Client: The target is conjugal transfer protein TraO, from Pseudomonadota.

Target sequence: MKQRLLVMNGQKLVQDEKAPGKWETVNVEKAGALKPAIYNIYLSQQADKTAAHSGVILHANKESIYQQSGRDFVQHKRSDFDKVPEIGSAKIITYSAESGRAQVDTPTQTQSRGVKR

Starting minibinder: QNPPYQDFKSFSADAIREFLEAALDYYRMPLIGFYNILANMKRQFPDDPEKMAIIYEYERKADAQ

In silico complex, binder last:
């Protein structure tokens, strides 16, 4: 069964496809900072633990954390995290080669006193 | 009063149609949330006839409910 998010009016509607083209809302959550859109998280790929994954945290459930990285959706295992990163926040997710645990960082703003030669 | 801002500026015409179809299916009664989305889109695409035509199509569908 495919699942998507419909984000509008400050709400994140979790929707299941019950029949082709027939989407049922099964949960309503706060959108936080998520932009309005349809997020087809059923197209997600399992995270490559050897890569860094940068993008907005879309959704979490008992088993998974979903992140939008560019035009792609990345699925992370919830059990690899101590807590769910803030929904709607941009994060950089990497994995410890030793433990396989996720490491969550906030992207750095490059605005400073002006880097000059 | 204008409803709170929602950013649709990056939506293609196809994205508008897909989004409005999904939103209208959810907002059967009451339709205030749907009309808030339409108001936002009308302000964001005033010079785009293709997108405005889709927006008006869905306004008529909502009005007919």
């Amino acid at each position: 069964m495919k699942q998507r998010l419909l984000v509008m009016n400050g709400q994140k509607l979790v929707q299941d496809e019950k029949a082709p083209g027939k989407w049922e809302t099964v949960n309503v959550e706060k959108a936080g900072a998520l932009k309005p859109a349809i997020y087809n998280i059923y197209l997600s790929q399992q995270a490559d633990k050897t890569a860094a994954h940068s993008g907005v945290i879309l959704h979490a459930n008992k088993e998974s954390i979903y992140q939008q990285s560019g035009r792609d959706f990345v699925q992370h295992k919830r059990s690899d995290f101590d807590k769910v990163p803030e929904i709607g926040s941009a994060k950089i997710i990497t994995y410890s080669a030793e433990s396989g645990r996720a490491q969550v960082d906030t992207p750095t703003q490059t605005q400073s006193r002006g880097v000059k030669r | 009063q204008n409803p709170p801002y929602q950013d649709f500026k990056s939506f293609s015409a196809d994205a508008i149609r897909e989004f409005l179809e999904a939103a209208l299916d959810y907002y059967r009664m009451p339709l205030i949330g749907f009309y808030n989305i339409l108001a936002n889109m009308k302000r964001q695409f005033p010079d785009d006839p293709e997108k405005m035509a889709i927006i008006y199509e869905y306004e008529r569908k909502a009005d007919a409910q």

Consultant: Every structure and outcome here is a computational prediction, and none has been confirmed by experiment.

Client: The first trial is E18D in the binder. Is predicted binding up, down, or flat?

Consultant: Flat. E18, in the binder's first helix, rests against target I38. Aspartate keeps the charge but is one carbon shorter and only grazes I38. A salt bridge between binder D7 and target K35 also disappears, so neither contact seems essential. The starting design remains the parent sequence, the best so far, on which each trial is built.

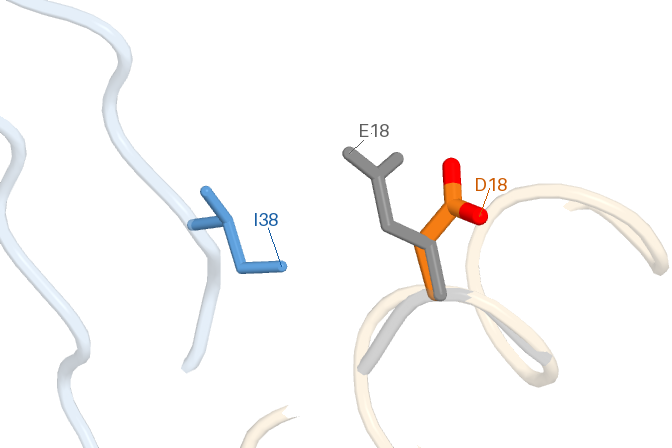
E18D beside target I38, with the old side chain gray, the new one orange and the target's residues blue. Here and below, any dashes link polar atoms that lie close in one sampled model; the text follows the consensus of the predictions, so the two can differ.

Client: Quick sanity check on I37Q: gain, loss, or wash?

Consultant: A large predicted loss. Binder I37, in helix 2, sits against target M8 and N9. Glutamine still meets M8 and hydrogen-bonds to N9, but binder Q6 loses its packing against target N9 and P36, and the D7 salt bridge goes. The added hydrogen bond apparently cannot replace the fit of isoleucine, which stays.

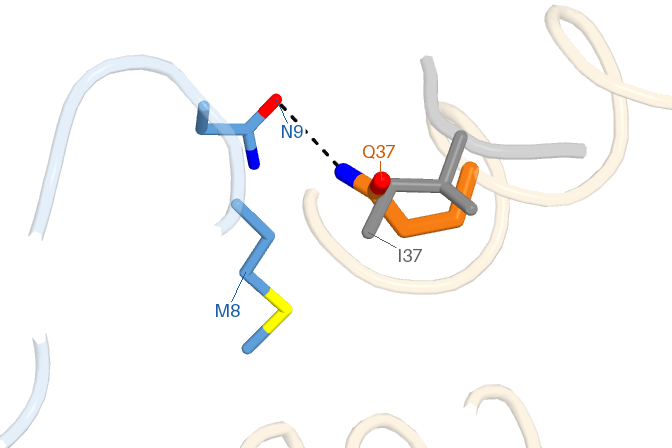
I37Q with target M8 and N9.

Client: Would F19M bind the target any differently from the parent sequence?

Consultant: Yes, more weakly, according to the prediction. From helix 1, the binder's F19 ring spans target L6, M8, P36 and A37. Methionine is also hydrophobic but reaches only L6 and A37. This nonpolar patch probably needs the breadth of the ring, and F19 is kept.

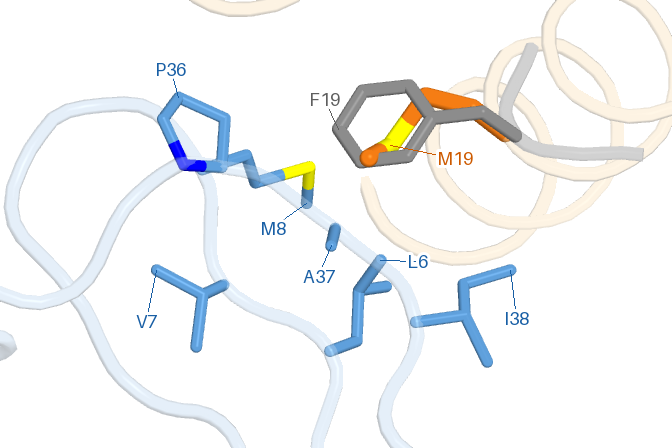
F19M among target L6, M8, P36 and A37.

Client: How does Y27W compare with the parent sequence?

Consultant: It is predicted to underperform by a wide margin. Binder Y27, in helix 1, leans on target M8 and hydrogen-bonds to N9. The tryptophan variant cannot be placed reliably on the target, so its contacts are unknown. The larger double ring may simply not fit. Tyrosine stays.

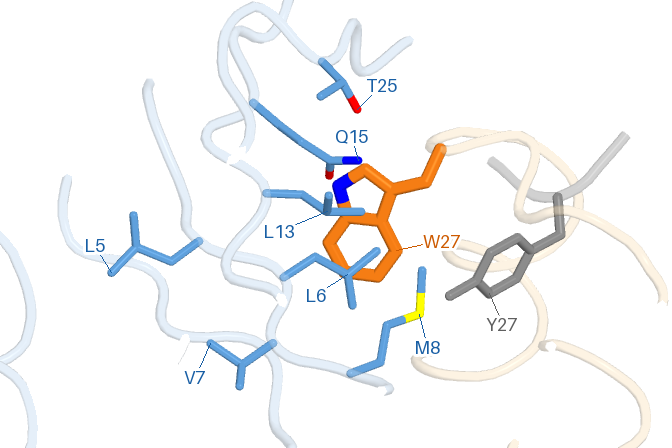
Y27W laid onto the earlier design's pose, near target residues including L6, M8, L13 and T25.

Client: Up, down, or flat after F19D?

Consultant: Predicted binding is far down. Phenylalanine covers target L6, M8, P36 and A37, whereas aspartate yields no trustworthy arrangement of the complex. Burying a short, charged side chain against that oily surface would likely be costly, which fits its faring worse than methionine. The change is dropped.

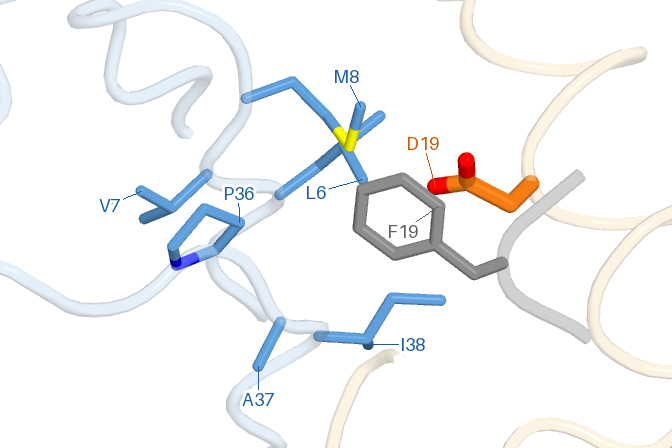
F19D with target L6, M8, P36 and A37.

Client: Is Q6M a gain, a loss, or a wash?

Consultant: A wash, as modelled. Q6, in the binder's opening loop, hydrogen-bonds to both the backbone and side chain of target N9 and nestles against N9 and P36. Methionine gives up those bonds but keeps the packing and adds target M8, which may compensate. The parent sequence keeps Q6.

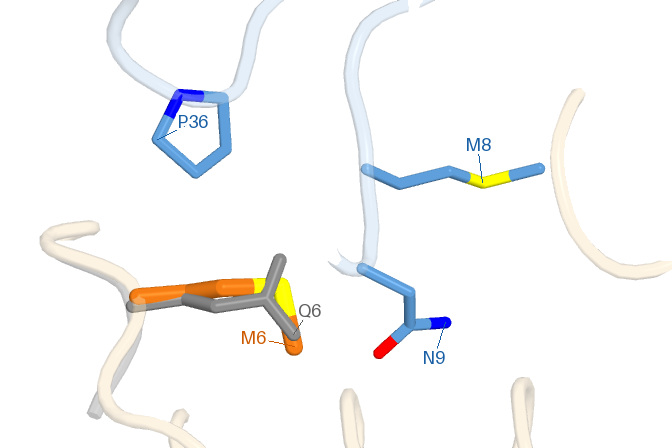
Q6M beside target M8, N9 and P36.

Client: Would E21Q and A39Y together make it bind any differently?

Consultant: Yes, it is predicted to bind more strongly. Binder position 21 is in helix 1 and position 39 in helix 2, and neither holds a lasting target contact before or after. The D7 salt bridge to target K35 is lost. The contacts don't explain the improvement, and neither change can be credited alone. Both enter the parent sequence.

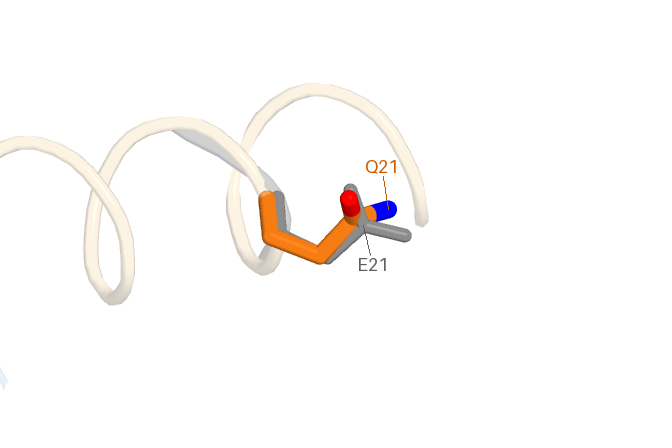
E21Q, with no target residue close enough to draw.

Client: How does K9S measure up against that new parent sequence?

Consultant: It probably matches it in predicted binding. Neither lysine nor serine at this binder loop position touches the target consistently, so the long, positive side chain appears to contribute little to the interface. The change is not carried forward.

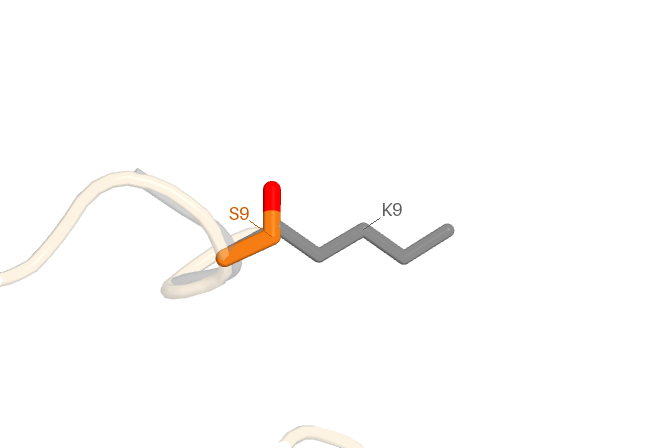
K9S, with no target residue within drawing range.

Client: Binding after Y56E: up, down, or flat?

Consultant: Flat in the prediction. Position 56, in the binder's third helix, has no persistent contact with the target as either tyrosine or glutamate. That may be why trading a ring for a charge passes unnoticed here, unlike at binder position 19. Y56 stays.

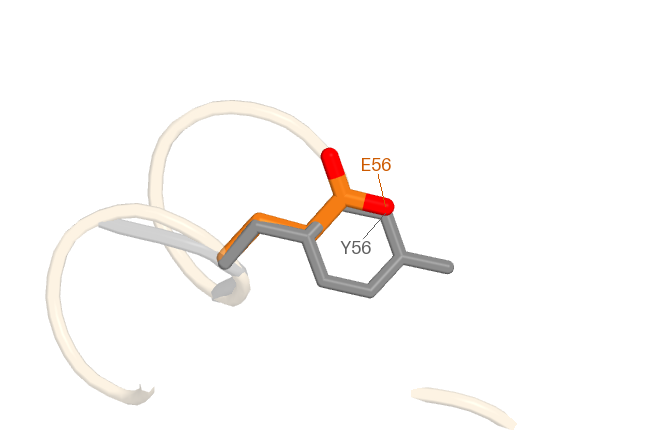
Y56E, with no target residue near enough to show.

Client: Quick check on N36Q: gain, loss, or wash?

Consultant: A predicted gain. Binder N36, in helix 2, only brushes target N9, and glutamine does the same, so the contacts offer no explanation. Glutamine generally suits a helix better than asparagine does, and it might steady this one. Q36 joins the parent sequence.

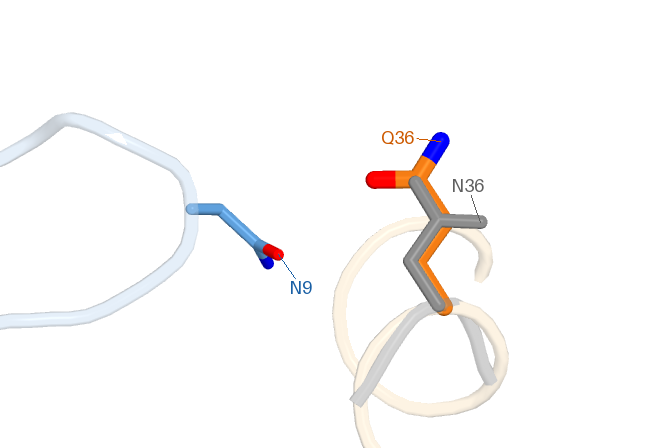
N36Q next to target N9.

Client: Would P3L with A15E bind any differently from the parent sequence?

Consultant: Yes, weaker binding is expected. Binder P3 lies in the opening loop and A15 in helix 1, and neither they nor their replacements engage the target steadily. The contacts leave the decline unexplained, and either change or both could be responsible. Neither is kept.

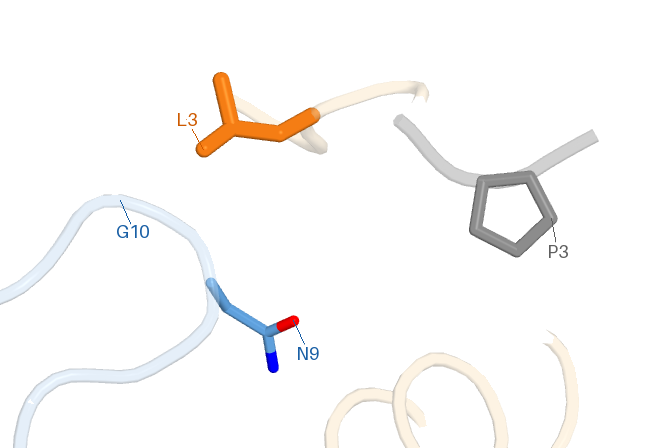
P3L near target N9 and G10, with the old binder laid onto the new pose.

Client: Evaluate P30H against the parent sequence.

Consultant: It is predicted to outperform it. Position 30 lies in the loop between the binder's first two helices, where neither proline nor histidine makes a stable target contact. Releasing proline's backbone constraint could let the helices settle differently, though the contacts show no cause. H30 is carried forward.

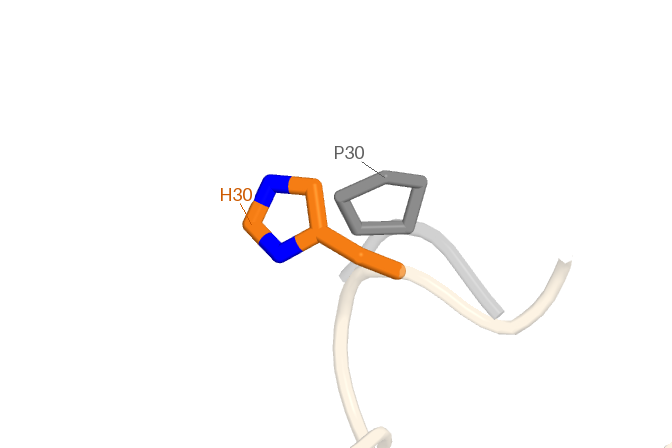
P30H, with no target residue close enough to appear.

Client: Up, down, or flat with Q6L?

Consultant: Sharply down, as computed. Leucine loses both of binder Q6's hydrogen bonds to target N9 and only skims N9 and P36. Binder Y5 and I37 pick up contact with N9, while binder F11 loses target A37. Since methionine is tolerated in an earlier parent sequence, the likely problem is losing the bonds and the packing together. Q6 stays.

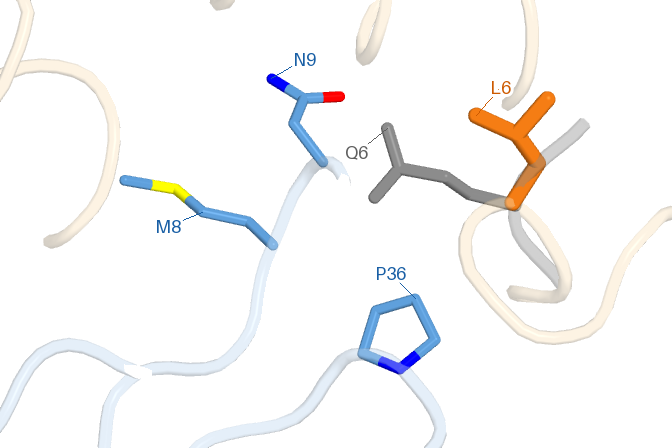
Q6L with target M8, N9 and P36.

Client: And Q6Y: gain, loss, or wash?

Consultant: A predicted loss, though smaller than with leucine. Tyrosine lies against target N9, as binder I37 now does too, but glutamine's hydrogen bonds and its contact with target P36 are gone. The three replacements suggest that a slender, flexible side chain fits here better than a branched or aromatic one. The parent sequence is unchanged.

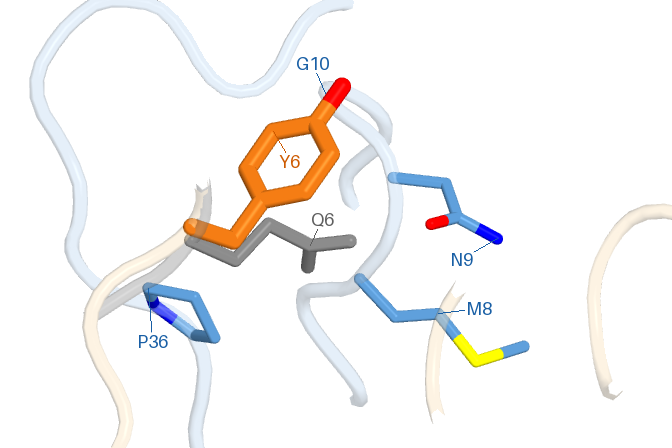
Q6Y among target M8, N9, G10 and P36.

Client: Would Q36M leave the binder binding any differently?

Consultant: Yes, more strongly in the prediction. Like glutamine, methionine at this helix 2 position makes only glancing contact with target N9, so no new interaction accounts for it. Methionine is also a good helix former, and the progression from asparagine could reflect the binder's own structure. M36 goes into the parent sequence.

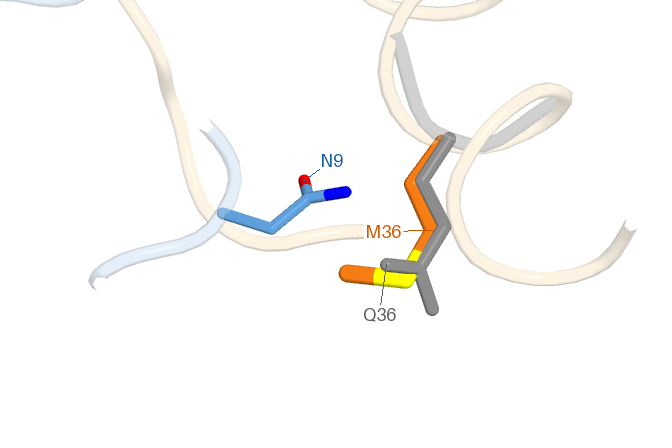
Q36M beside target N9.

Client: How do I16V and I37V together compare with the parent sequence?

Consultant: The pair is expected to match it. Binder position 16, in helix 1, has no regular target contact either way. V37 keeps isoleucine's contact with target M8, and binder M36 now settles against N9. Valine may serve because it too is hydrophobic and branches near the backbone, although this trial doesn't isolate it. Neither change is adopted.

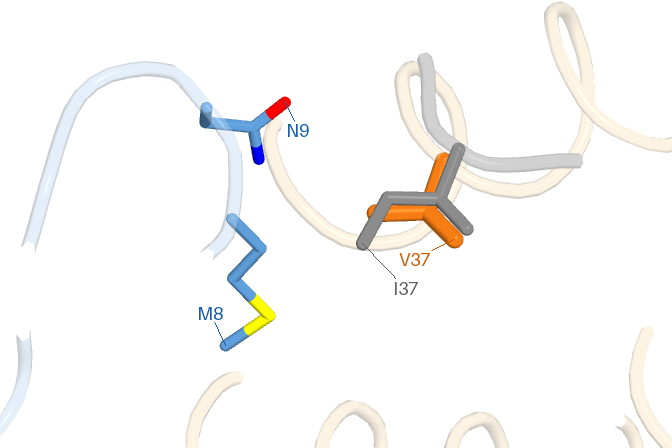
I37V with target M8 and N9.

Client: Is binding up, down, or flat after Y27R?

Consultant: Flat, as modelled. Arginine gives up tyrosine's packing against target M8 and its hydrogen bond to N9, and finds no steady partner. Meanwhile binder F19 gains target V7 and binder I37 gains N9, perhaps offsetting the loss. Tyrosine's contacts thus look dispensable, pointing to bulk or shape as tryptophan's problem. Y27 is retained.

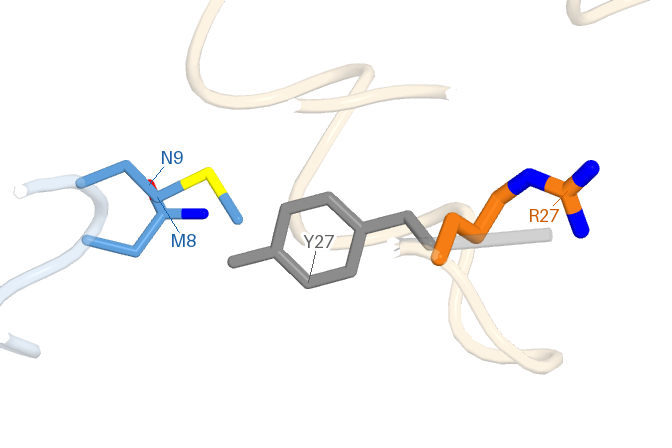
Y27R near target M8 and N9.

Client: Gain, loss, or wash for F8I?

Consultant: A large computed loss. Binder F8, in the opening loop, rests on target P36. Isoleucine still touches P36, but the binder shifts on the target. Binder P3 and P4 form backbone hydrogen bonds to target N40, and P4 meets target L43, while binder Q6 loses its bonds and packing with N9. The flat ring against proline probably helps position the loop, and F8 stays.

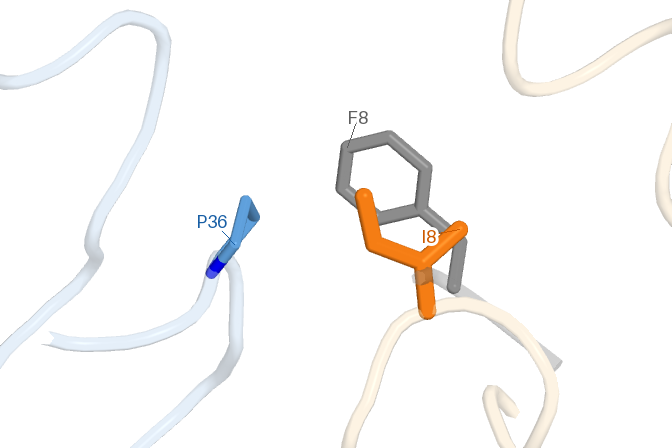
F8I at target P36, with the old binder laid onto the new pose.

Client: Would I37M bind any differently from the parent sequence?

Consultant: Yes, it is predicted to bind far more weakly. Both side chains reach target M8 from helix 2, so the contacts alone don't say why. With glutamine also faring badly and valine tolerated in a pair, the site seems to prefer a compact, branched hydrophobic residue to a long, flexible one. I37 is kept.

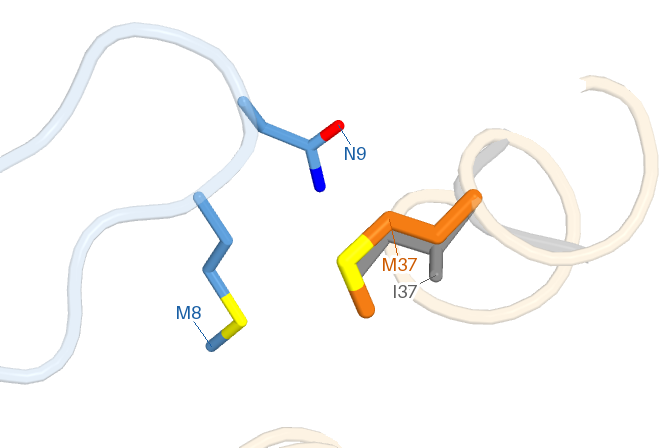
I37M beside target M8 and N9.

Client: Which design comes out best overall?

Consultant: The one carrying E21Q, P30H, A39Y and N36M, reached by way of Q36. Its predicted binding is far better than the starting design's, and its interface is modelled with confidence.

Its sequence is: QNPPYQDFKSFSADAIREFLQAALDYYRMHLIGFYMILYNMKRQFPDDPEKMAIIYEYERKADAQ

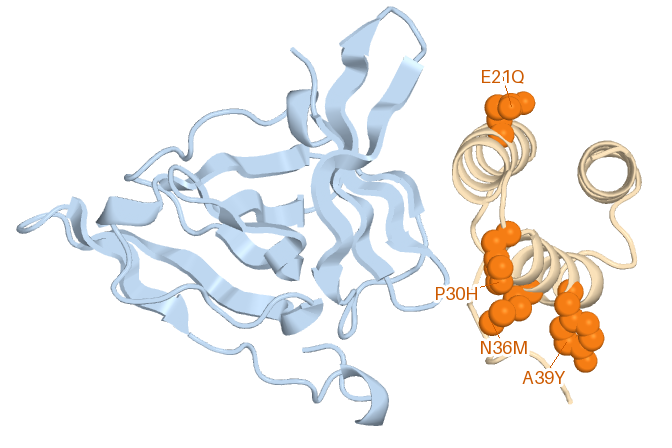
The whole final complex, with the target pale blue, the binder pale orange and the side chains that differ from the start as orange spheres.

Client: What does this target want from a binder?

Consultant: The predictions favor hydrophobic cover over target L6, M8, P36 and A37, with hydrogen bonds to target N9 alongside. On the binder, that means a broad ring at F19, a ring at F8 against target P36, and isoleucine, or perhaps valine, at position 37 against target M8. Binder position 6 suits glutamine, which bonds to N9, or the similarly slender methionine. Position 27 accepts tyrosine or arginine, and position 18 either acidic residue.

Binder F11, A22, A23 and Y26 complete the nonpolar face, and the G33 backbone bonds to target N9, though no trial varies these. The salt bridge to target K35 appears unnecessary.

The predictions disfavor aspartate or methionine at binder position 19, isoleucine at 8, leucine or tyrosine at 6, tryptophan at 27, glutamine or methionine at 37, and P3L combined with A15E. They favor preserving the central contacts and varying positions at the rim or away from the target, where all the predicted gains arise: methionine at 36, histidine at 30, and Q21 together with Y39.